This site on a nucleotidyltransferase domain-containing protein asks a binder to handle mixed chemistry. Its helices and loops present positively charged arginines, acidic side chains, and nonpolar leucines and aromatic rings, so a charge that suits one patch may be unwelcome at the next.

Target sequence: MFSPYRRQLLARLLLRPDEQFHVRELARMTGISAGSLHRELKAMSESGLLLREKIGQQVFYRADTQCTIYAELAAIFRKTLGLAYLLRNALSGIAGKIQLAFVFGSMASGRQNPGSDIDVCVLGDVSLLEVVKALSTVQETLGREINPVVMTTRKFADQSAKQDRFVTRVASEPKVFVNGNEHDFAKLVEDRTTG

Starting binder, a 125-residue nanobody (VHH): QVQLVESGGGSVQAGGSLRLSCAASGQSVIDYAWGWFRQAPGKEREGVAALDPIDGSTYYADSVKGRFTVSLDNAKNTVYLQMNSLKPEDTALYYCAASRSPKKSLLSPETYDYWGQGTQVTVSA

Predicted complex (target, then binder):
């Protein structure tokens, strides 16, 4: 449902509703190409999620807080970011062994149902047991299952080079980062086409 | 409006560690960009570390990179500054700051609207 571009834009716009953003500022913040950015902003404005305002010669966008679904959508984004920070704190005792961690699947895409599992990928020199133990308190607190996928960055990169189904899926889908960021992820999977 | 209370300051020997806490009340820490600042006597307030929860970006002054780490705990509605390998030059009054609409660099004090009262960190040789 949410592309990586649309999720990045919506998180910024919906959770900072008191700000107006110029297109170039959004491009800098998100790393989205100008063409893709114009397309996404136009679609969101036409759907009523964003207000477009011209101030002098410049065009700005902001969330329309009077949009019927604004509060519900903003709450979804806030809850997923809050989840990411709960997971980060739970992993803090082993964070020195983690290069990347992110939420993926329905929770990251915004397609979650009540009772949806939380899918977390942890890339680092850590064991599945270490991760399960670290996350057990969060699982109990939330009353939801946490499904960790744990592997080394080397194994992940090897699977990416072989076009493994899981790695290909995760690369194309929205992610909510717990440790690291989209740039770090891109470096890990880059240069897959030279073979 | 958000109210901020710092704690965790104190005296420590060079090479030691401290963790500063900035407890927020009234509003969620997720809704704000966060900065840690410090001011030594006779000097201007300088940005030390910053965090934007929306994308997880962190920023550090060159003088503290690799030694300090900013983080937040959503369950406790608290922002932290972990300070390791402390040096006498780190002696200062430390402040946390929050902005709902960050318009400038997150290490610039002009970016922030809400400030704590500060907690003293003293590092002895």
């Amino acid at each position: 449902m949410f592309s990586p571009y649309r999720r990045q834009l919506l998180a910024r716009l919906l959770l900072r509703p008191d700000e107006q953003f110029h297109v170039r500022e959004l491009a800098r913040m998100t790393g989205i190409s100008a063409g893709s950015l114009h397309r996404e902003l136009k679609a969101m404005s036409e759907s009523g999620l964003l207000l477009r305002e011209k101030i002098g010669q410049q065009v700005f966008y902001r969330a329309d807080t009077q949009c019927t679904i604004y509060a519900e959508l903003a709450a979804i984004f806030r809850k997923t970011l809050g989840l990411a920070y709960l997971l980060r704190n739970a992993l803090s005792g082993i964070a020195g062994k983690i290069q990347l961690a992110f939420v993926f699947g329905s929770m990251a895409s915004g397609r979650q149902n009540p009772g949806s599992d939380i899918d977390v990928c942890v890339l680092g020199d850590v064991s599945l047991l270490e991760v399960v133990k670290a996350l057990s308190t969060v699982q109990e607190t939330l009353g939801r299952e946490i499904n960790p996928v744990v592997m080394t960055t080397r194994k992940f990169a090897d699977q990416s080079a072989k076009q493994d189904r899981f790695v290909t899926r995760v690369a194309s889908e929205p992610k909510v980062f717990v440790n690291g960021n989209e740039h770090d992820f891109a470096k890990l999977v880059e240069d897959r086409t030279t073979g | 409006q958000v109210q901020l209370v710092e704690s965790g300051g104190g005296s420590v020997q060079a090479g030691g560690s401290l963790r500063l806490s900035c407890a927020a009340s009234g509003q969620s820490v997720i809704d704000y960009a966060w900065g840690w600042f410090r001011q030594a006597p006779g000097k201007e307030r300088e940005g030390v570390a910053a965090l934007d929860p929306i994308d997880g970006s962190t920023y550090y002054a060159d003088s503290v990179k690799g030694r300090f780490t900013v983080s937040l705990d959503n369950a406790k509605n608290t922002v932290y500054l972990q300070m390791n390998s402390l040096k006498p030059e780190d002696t200062a009054l430390y402040y946390c700051a929050a902005s709902r609409s960050p318009k400038k660099s997150l290490l610039s004090p002009e970016t922030y609207d809400y400030w704590g009262q500060g907690t003293q960190v003293t590092v002895s040789a």

Numbering is sequential along each chain and follows no antibody scheme. Nothing here is measured: structures and binding effects alike are computed predictions. Each mutant is made from the best design so far, the current lead, which changes only when a swap improves on it.

## p.Pro53Leu in CDR2

Set against the starting design, p.Pro53Leu is predicted to bind far more weakly. The binder's Pro53 rests against target Tyr85 and hydrogen-bonds to it through the backbone. With leucine, the binder cannot be placed reliably. Proline's ring restricts the backbone, so it may hold the loop in shape for that contact.

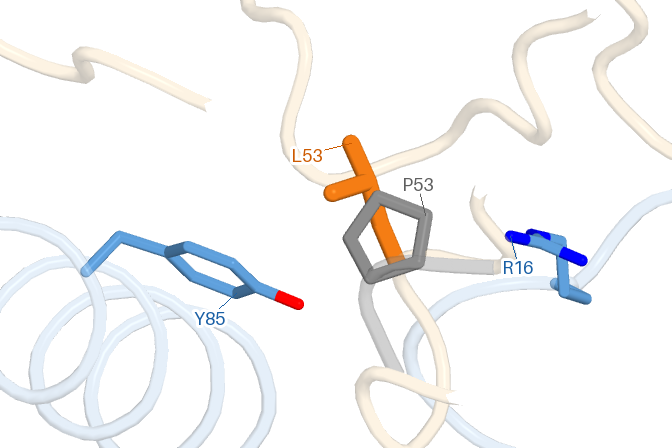
The p.Pro53Leu mutant laid onto the earlier pose, with the old side chain gray, the new one orange, and target Arg16 and Tyr85 blue. Dashes in these pictures mark polar contacts in a single prediction; the description keeps to bonds found in a majority of the models.

## p.Asp31Ile in CDR1

With p.Asp31Ile, the modelled binder is likely much looser than the current lead. Its Asp31 lies against target Arg78 and forms a salt bridge with it. Isoleucine has no charge to offer the arginine, and no trustworthy binding arrangement emerges.

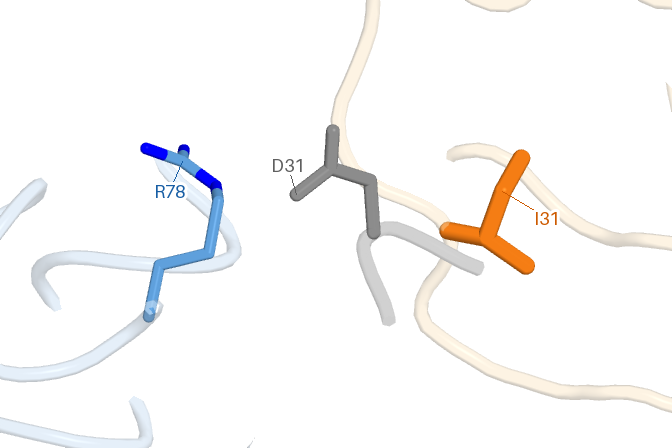
The p.Asp31Ile mutant overlaid on the earlier pose, with target Arg78.

## p.Asp31Asn in CDR1

The predicted affinity of p.Asp31Asn comes out far behind that of the current lead. Asparagine keeps aspartate's approximate size and can hydrogen-bond, yet the docking again becomes uncertain. This suggests that the charge facing target Arg78 is what matters.

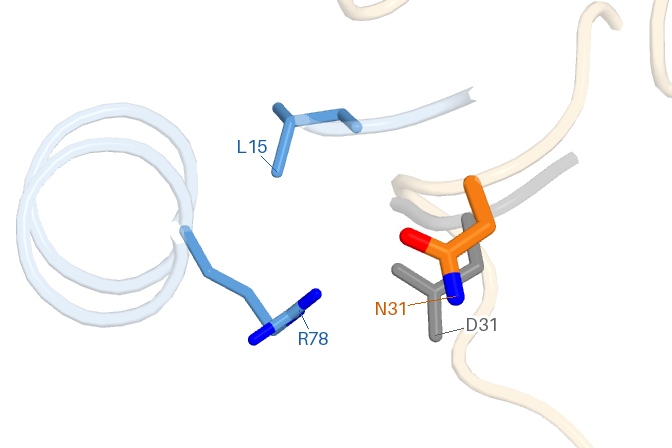
The p.Asp31Asn swap with target Leu15 and Arg78.

## p.Gly56Asp in CDR2

Given p.Gly56Asp, computed binding drops. The binder's Gly56 only grazes target Tyr85, and the mutant has no dependable placement from which to read contacts. Perhaps the loop needs glycine's small size or backbone freedom.

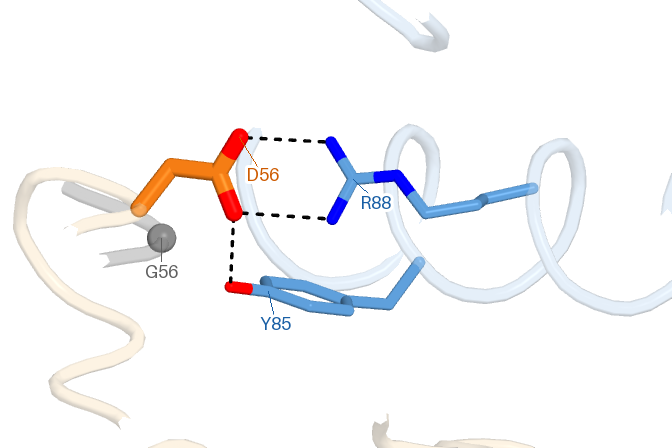
The p.Gly56Asp swap with target Tyr85 and Arg88.

## p.Pro102Ser in CDR3

Compared with the current lead, p.Pro102Ser shows superior predicted binding and is carried forward. Where proline leans on target Arg16, serine hydrogen-bonds to target Arg12 and, through its backbone, to Glu19. Elsewhere, the backbones of binder Ile30 and Tyr32 gain hydrogen bonds to target Arg16, and binder Ser101 gains one to target Glu19. Serine brings a hydroxyl, a backbone NH and more flexibility, which plausibly let the loops settle against this polar patch.

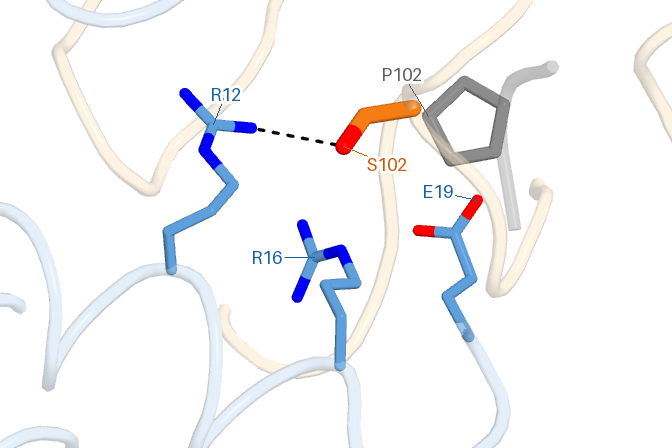
The p.Pro102Ser swap with target Arg12, Arg16 and Glu19.

## p.Ser101Ala in CDR3

The p.Ser101Ala mutant is expected to bind about as well as the current lead, so serine stays. Alanine gives up the hydrogen bond to target Glu19 and hardly reaches that residue. Meanwhile, binder Ser102 trades its hydrogen bond to target Arg12 for one to Glu19 and nestles against Arg12 and Arg16, which may compensate.

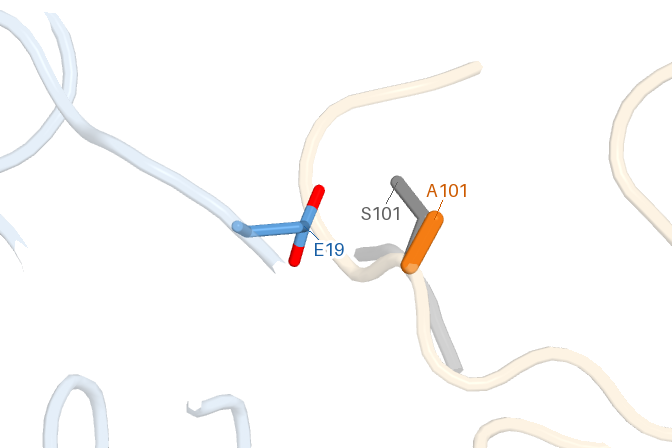
The p.Ser101Ala swap with target Glu19.

## p.Lys103Trp in CDR3

In computed affinity, p.Lys103Trp falls behind the current lead. The binder's Lys103 lies along target Glu19, Phe21 and Met29, hydrogen-bonds to the Gln20 backbone and forms a salt bridge with Glu25. Tryptophan covers much the same surface but makes neither polar link, and binder Ile30 loses its packing against target Tyr85. Bulk seems a poor substitute for lysine's charged tip.

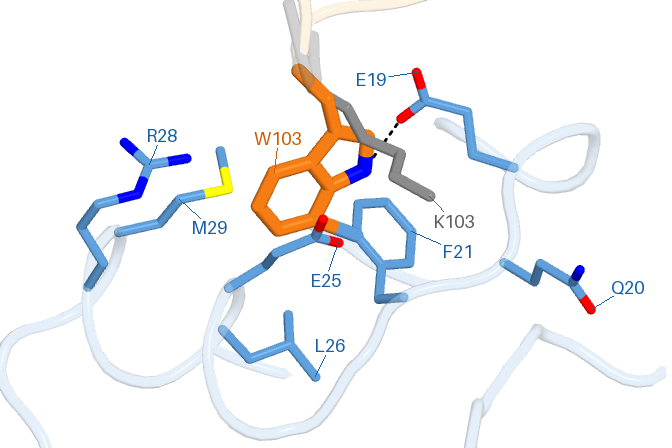
The p.Lys103Trp swap with target residues including Glu19, Gln20, Phe21, Glu25 and Met29.

## p.Pro53Ile in CDR2

Predicted binding drops steeply with p.Pro53Ile. Proline's packing and backbone hydrogen bond with target Tyr85 give way to an unreliable model of the complex. Since leucine fares similarly, a nonpolar side chain alone appears insufficient here.

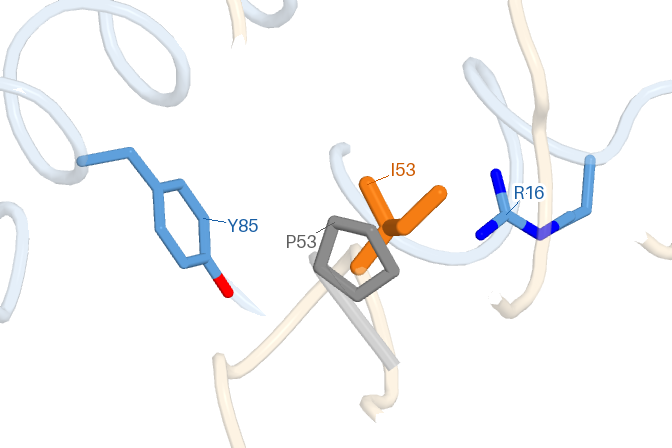
The p.Pro53Ile mutant superposed on the earlier pose, with target Arg16 and Tyr85.

## p.Gly56Glu in CDR2

Against the current lead, the modelled binding of p.Gly56Glu is far inferior. Glycine now brushes target Tyr85 and Arg88, but despite that nearby positive charge, the glutamate mutant finds no convincing fit. Both acids lose, the longer one more heavily, which would be consistent with limited room.

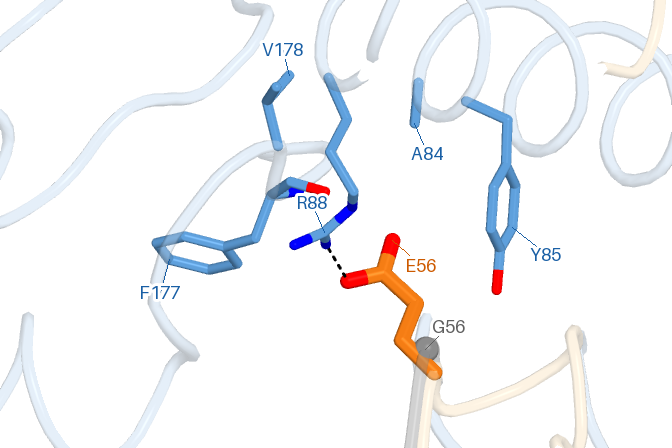
The p.Gly56Glu swap with target Ala84, Tyr85, Arg88, Phe177 and Val178.

## p.Arg100Asn in CDR3

The prediction for p.Arg100Asn is a binder likely looser than the current lead. In that lead, Arg100 makes only glancing contact with target Arg16, Asp18 and Glu19, and asparagine skims just Arg16 and Glu19. Such faint contacts explain little, though lost attraction to Asp18, the arginine's salt-bridge partner in the starting design, may contribute.

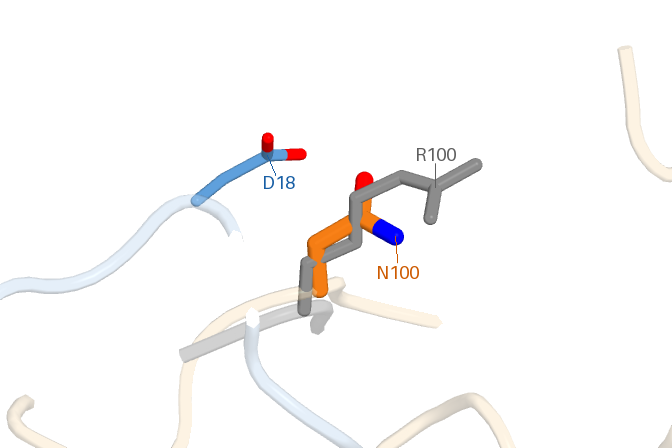
The p.Arg100Asn swap with target Asp18.

## p.Lys103Ile in CDR3

The expected affinity of p.Lys103Ile trails that of the current lead. Isoleucine sits against target Glu19, Phe21, Glu25 and Met29, and its backbone hydrogen-bonds to Glu19. That apparently does not repay the loss of lysine's salt bridge to Glu25 and hydrogen bond to Gln20.

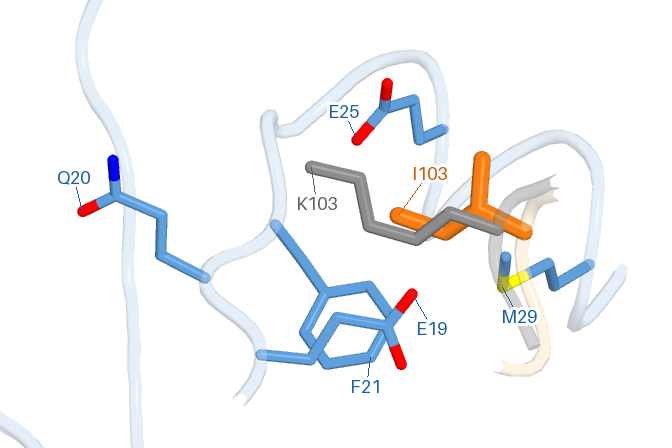
The p.Lys103Ile swap with target Glu19, Gln20, Phe21, Glu25 and Met29.

## p.Lys103Thr in CDR3

With p.Lys103Thr, modelled binding falls. Threonine makes the same contacts as isoleucine and adds a side-chain hydrogen bond to target Glu19, but it too lacks lysine's polar links to Glu25 and Gln20. Aromatic, aliphatic and polar replacements all lose, pointing to a need for positive charge in this acidic patch.

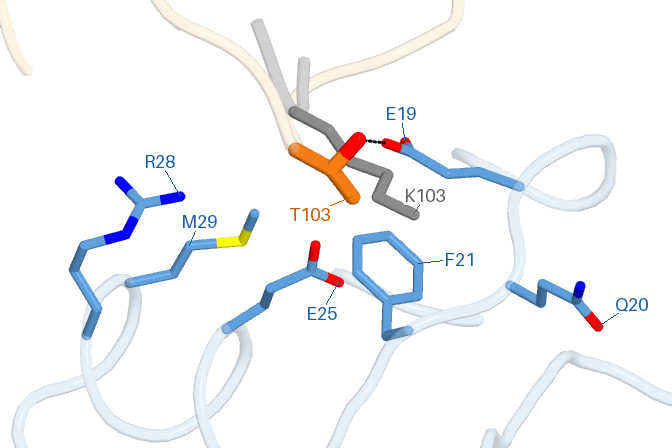
The p.Lys103Thr swap with target Glu19, Gln20, Phe21, Glu25, Arg28 and Met29.

## p.Asp55Tyr in CDR2

Beside the current lead, p.Asp55Tyr is computed to be a much poorer binder. Aspartate forms a salt bridge with target Arg12, whereas tyrosine merely lies against Arg12 and Met29. The charge pair seems to be worth far more than the added surface contact.

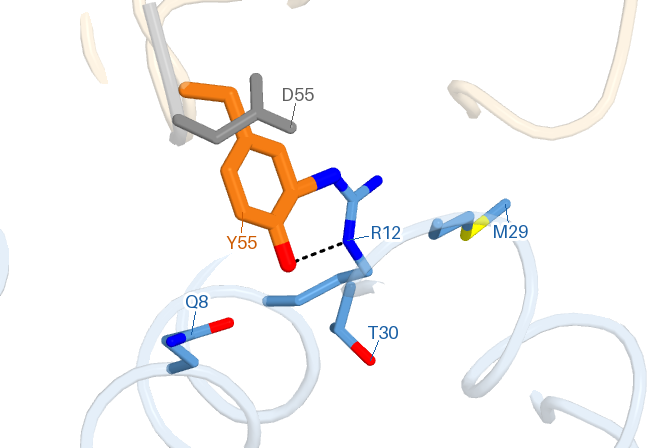
The p.Asp55Tyr swap with target Gln8, Arg12, Met29 and Thr30.

## p.Ile30Phe in CDR1

The p.Ile30Phe mutant is predicted to bind more tightly and becomes the current lead. Isoleucine contacts target Arg78, Leu81 and Tyr85; phenylalanine keeps these, retains the backbone hydrogen bond to Arg16 and also reaches Gly82. The broader ring probably covers this helical surface better, enough to outweigh a lost backbone hydrogen bond between binder Asp31 and target Arg16.

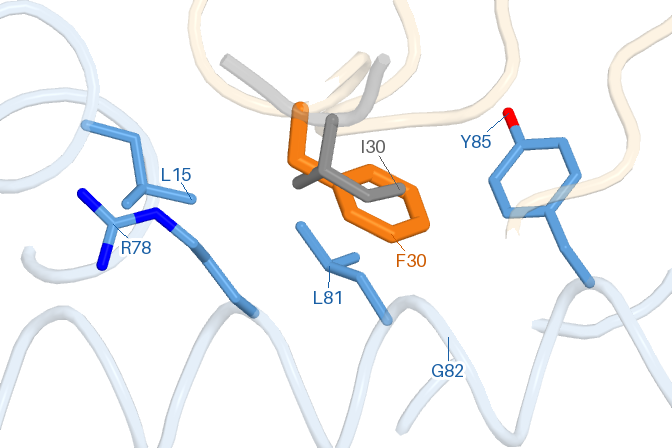
The p.Ile30Phe swap with target Leu15, Arg78, Leu81, Gly82 and Tyr85.

## p.Ala33Glu in CDR1

The computed affinity of p.Ala33Glu comes out ahead of the current lead's, and the swap is kept. Alanine scarcely meets target Arg16, while glutamate forms salt bridges with both Arg12 and Arg16. Binder Asp52 gives up its own bridge to Arg16, and binder Ser102 shifts a hydrogen bond from target Arg12 to Glu19. Glutamate's reach and charge appear to make this exchange a net gain.

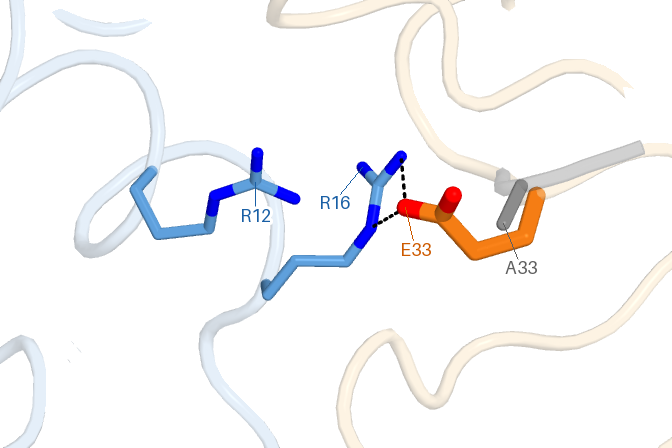
The p.Ala33Glu swap with target Arg12 and Arg16.

## p.Asp31Leu in CDR1

Given p.Asp31Leu, predicted binding falls sharply. Leucine cannot reproduce aspartate's salt bridge to target Arg78, and the binder's position is left unresolved. As with isoleucine and asparagine, the missing charge is the likeliest cause.

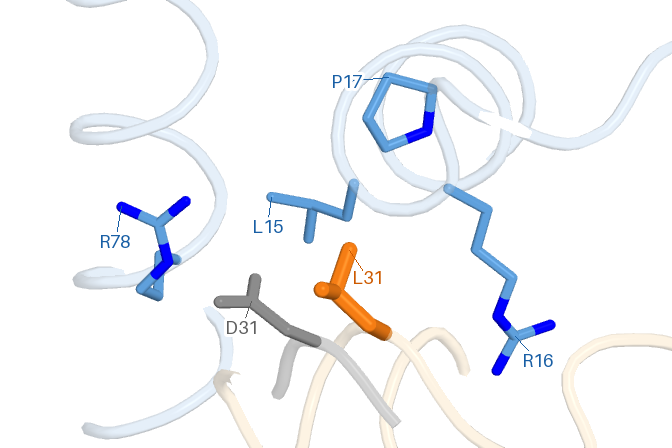
The p.Asp31Leu swap with target Leu15, Arg16, Pro17 and Arg78.

## The resulting design

The best design carries p.Pro102Ser, p.Ile30Phe and p.Ala33Glu. It is predicted to bind far better than the starting nanobody, and its interface is modelled with confidence.

Final sequence: QVQLVESGGGSVQAGGSLRLSCAASGQSVFDYEWGWFRQAPGKEREGVAALDPIDGSTYYADSVKGRFTVSLDNAKNTVYLQMNSLKPEDTALYYCAASRSSKKSLLSPETYDYWGQGTQVTVSA

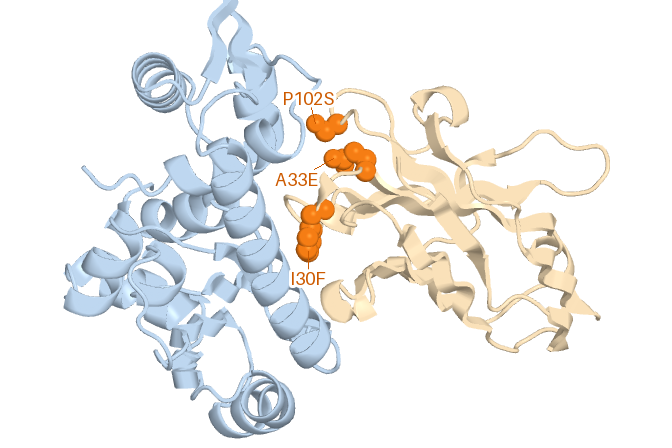
The whole final complex, with the target pale blue, the binder pale orange and the side chains that differ from the start as orange spheres.

## What this target wants

The predictions favor acids facing target Arg12, Arg16 and Arg78. Binder Glu33 bridges the first two, Asp52 and Asp55 also engage Arg12, and Asp31 pairs with Arg78. Toward the target's acidic patch, they favor positive charge: binder Lys103 at target Glu25 and, with less direct support from the contacts, binder Arg100 near target Asp18. Serine is preferred to proline at binder position 102, while position 101 tolerates alanine.

Around target Tyr85, they favor an aromatic ring at binder position 30, proline at 53 and glycine at 56. Binder Tyr32, Ile54, Leu72 and Asn74 also make contacts, but their preferences are untested. On this evidence, avoid trading salt bridges for neutral or bulky side chains, replacing Pro53 with a branched aliphatic residue, or putting an acid at position 56 merely because a target arginine is near.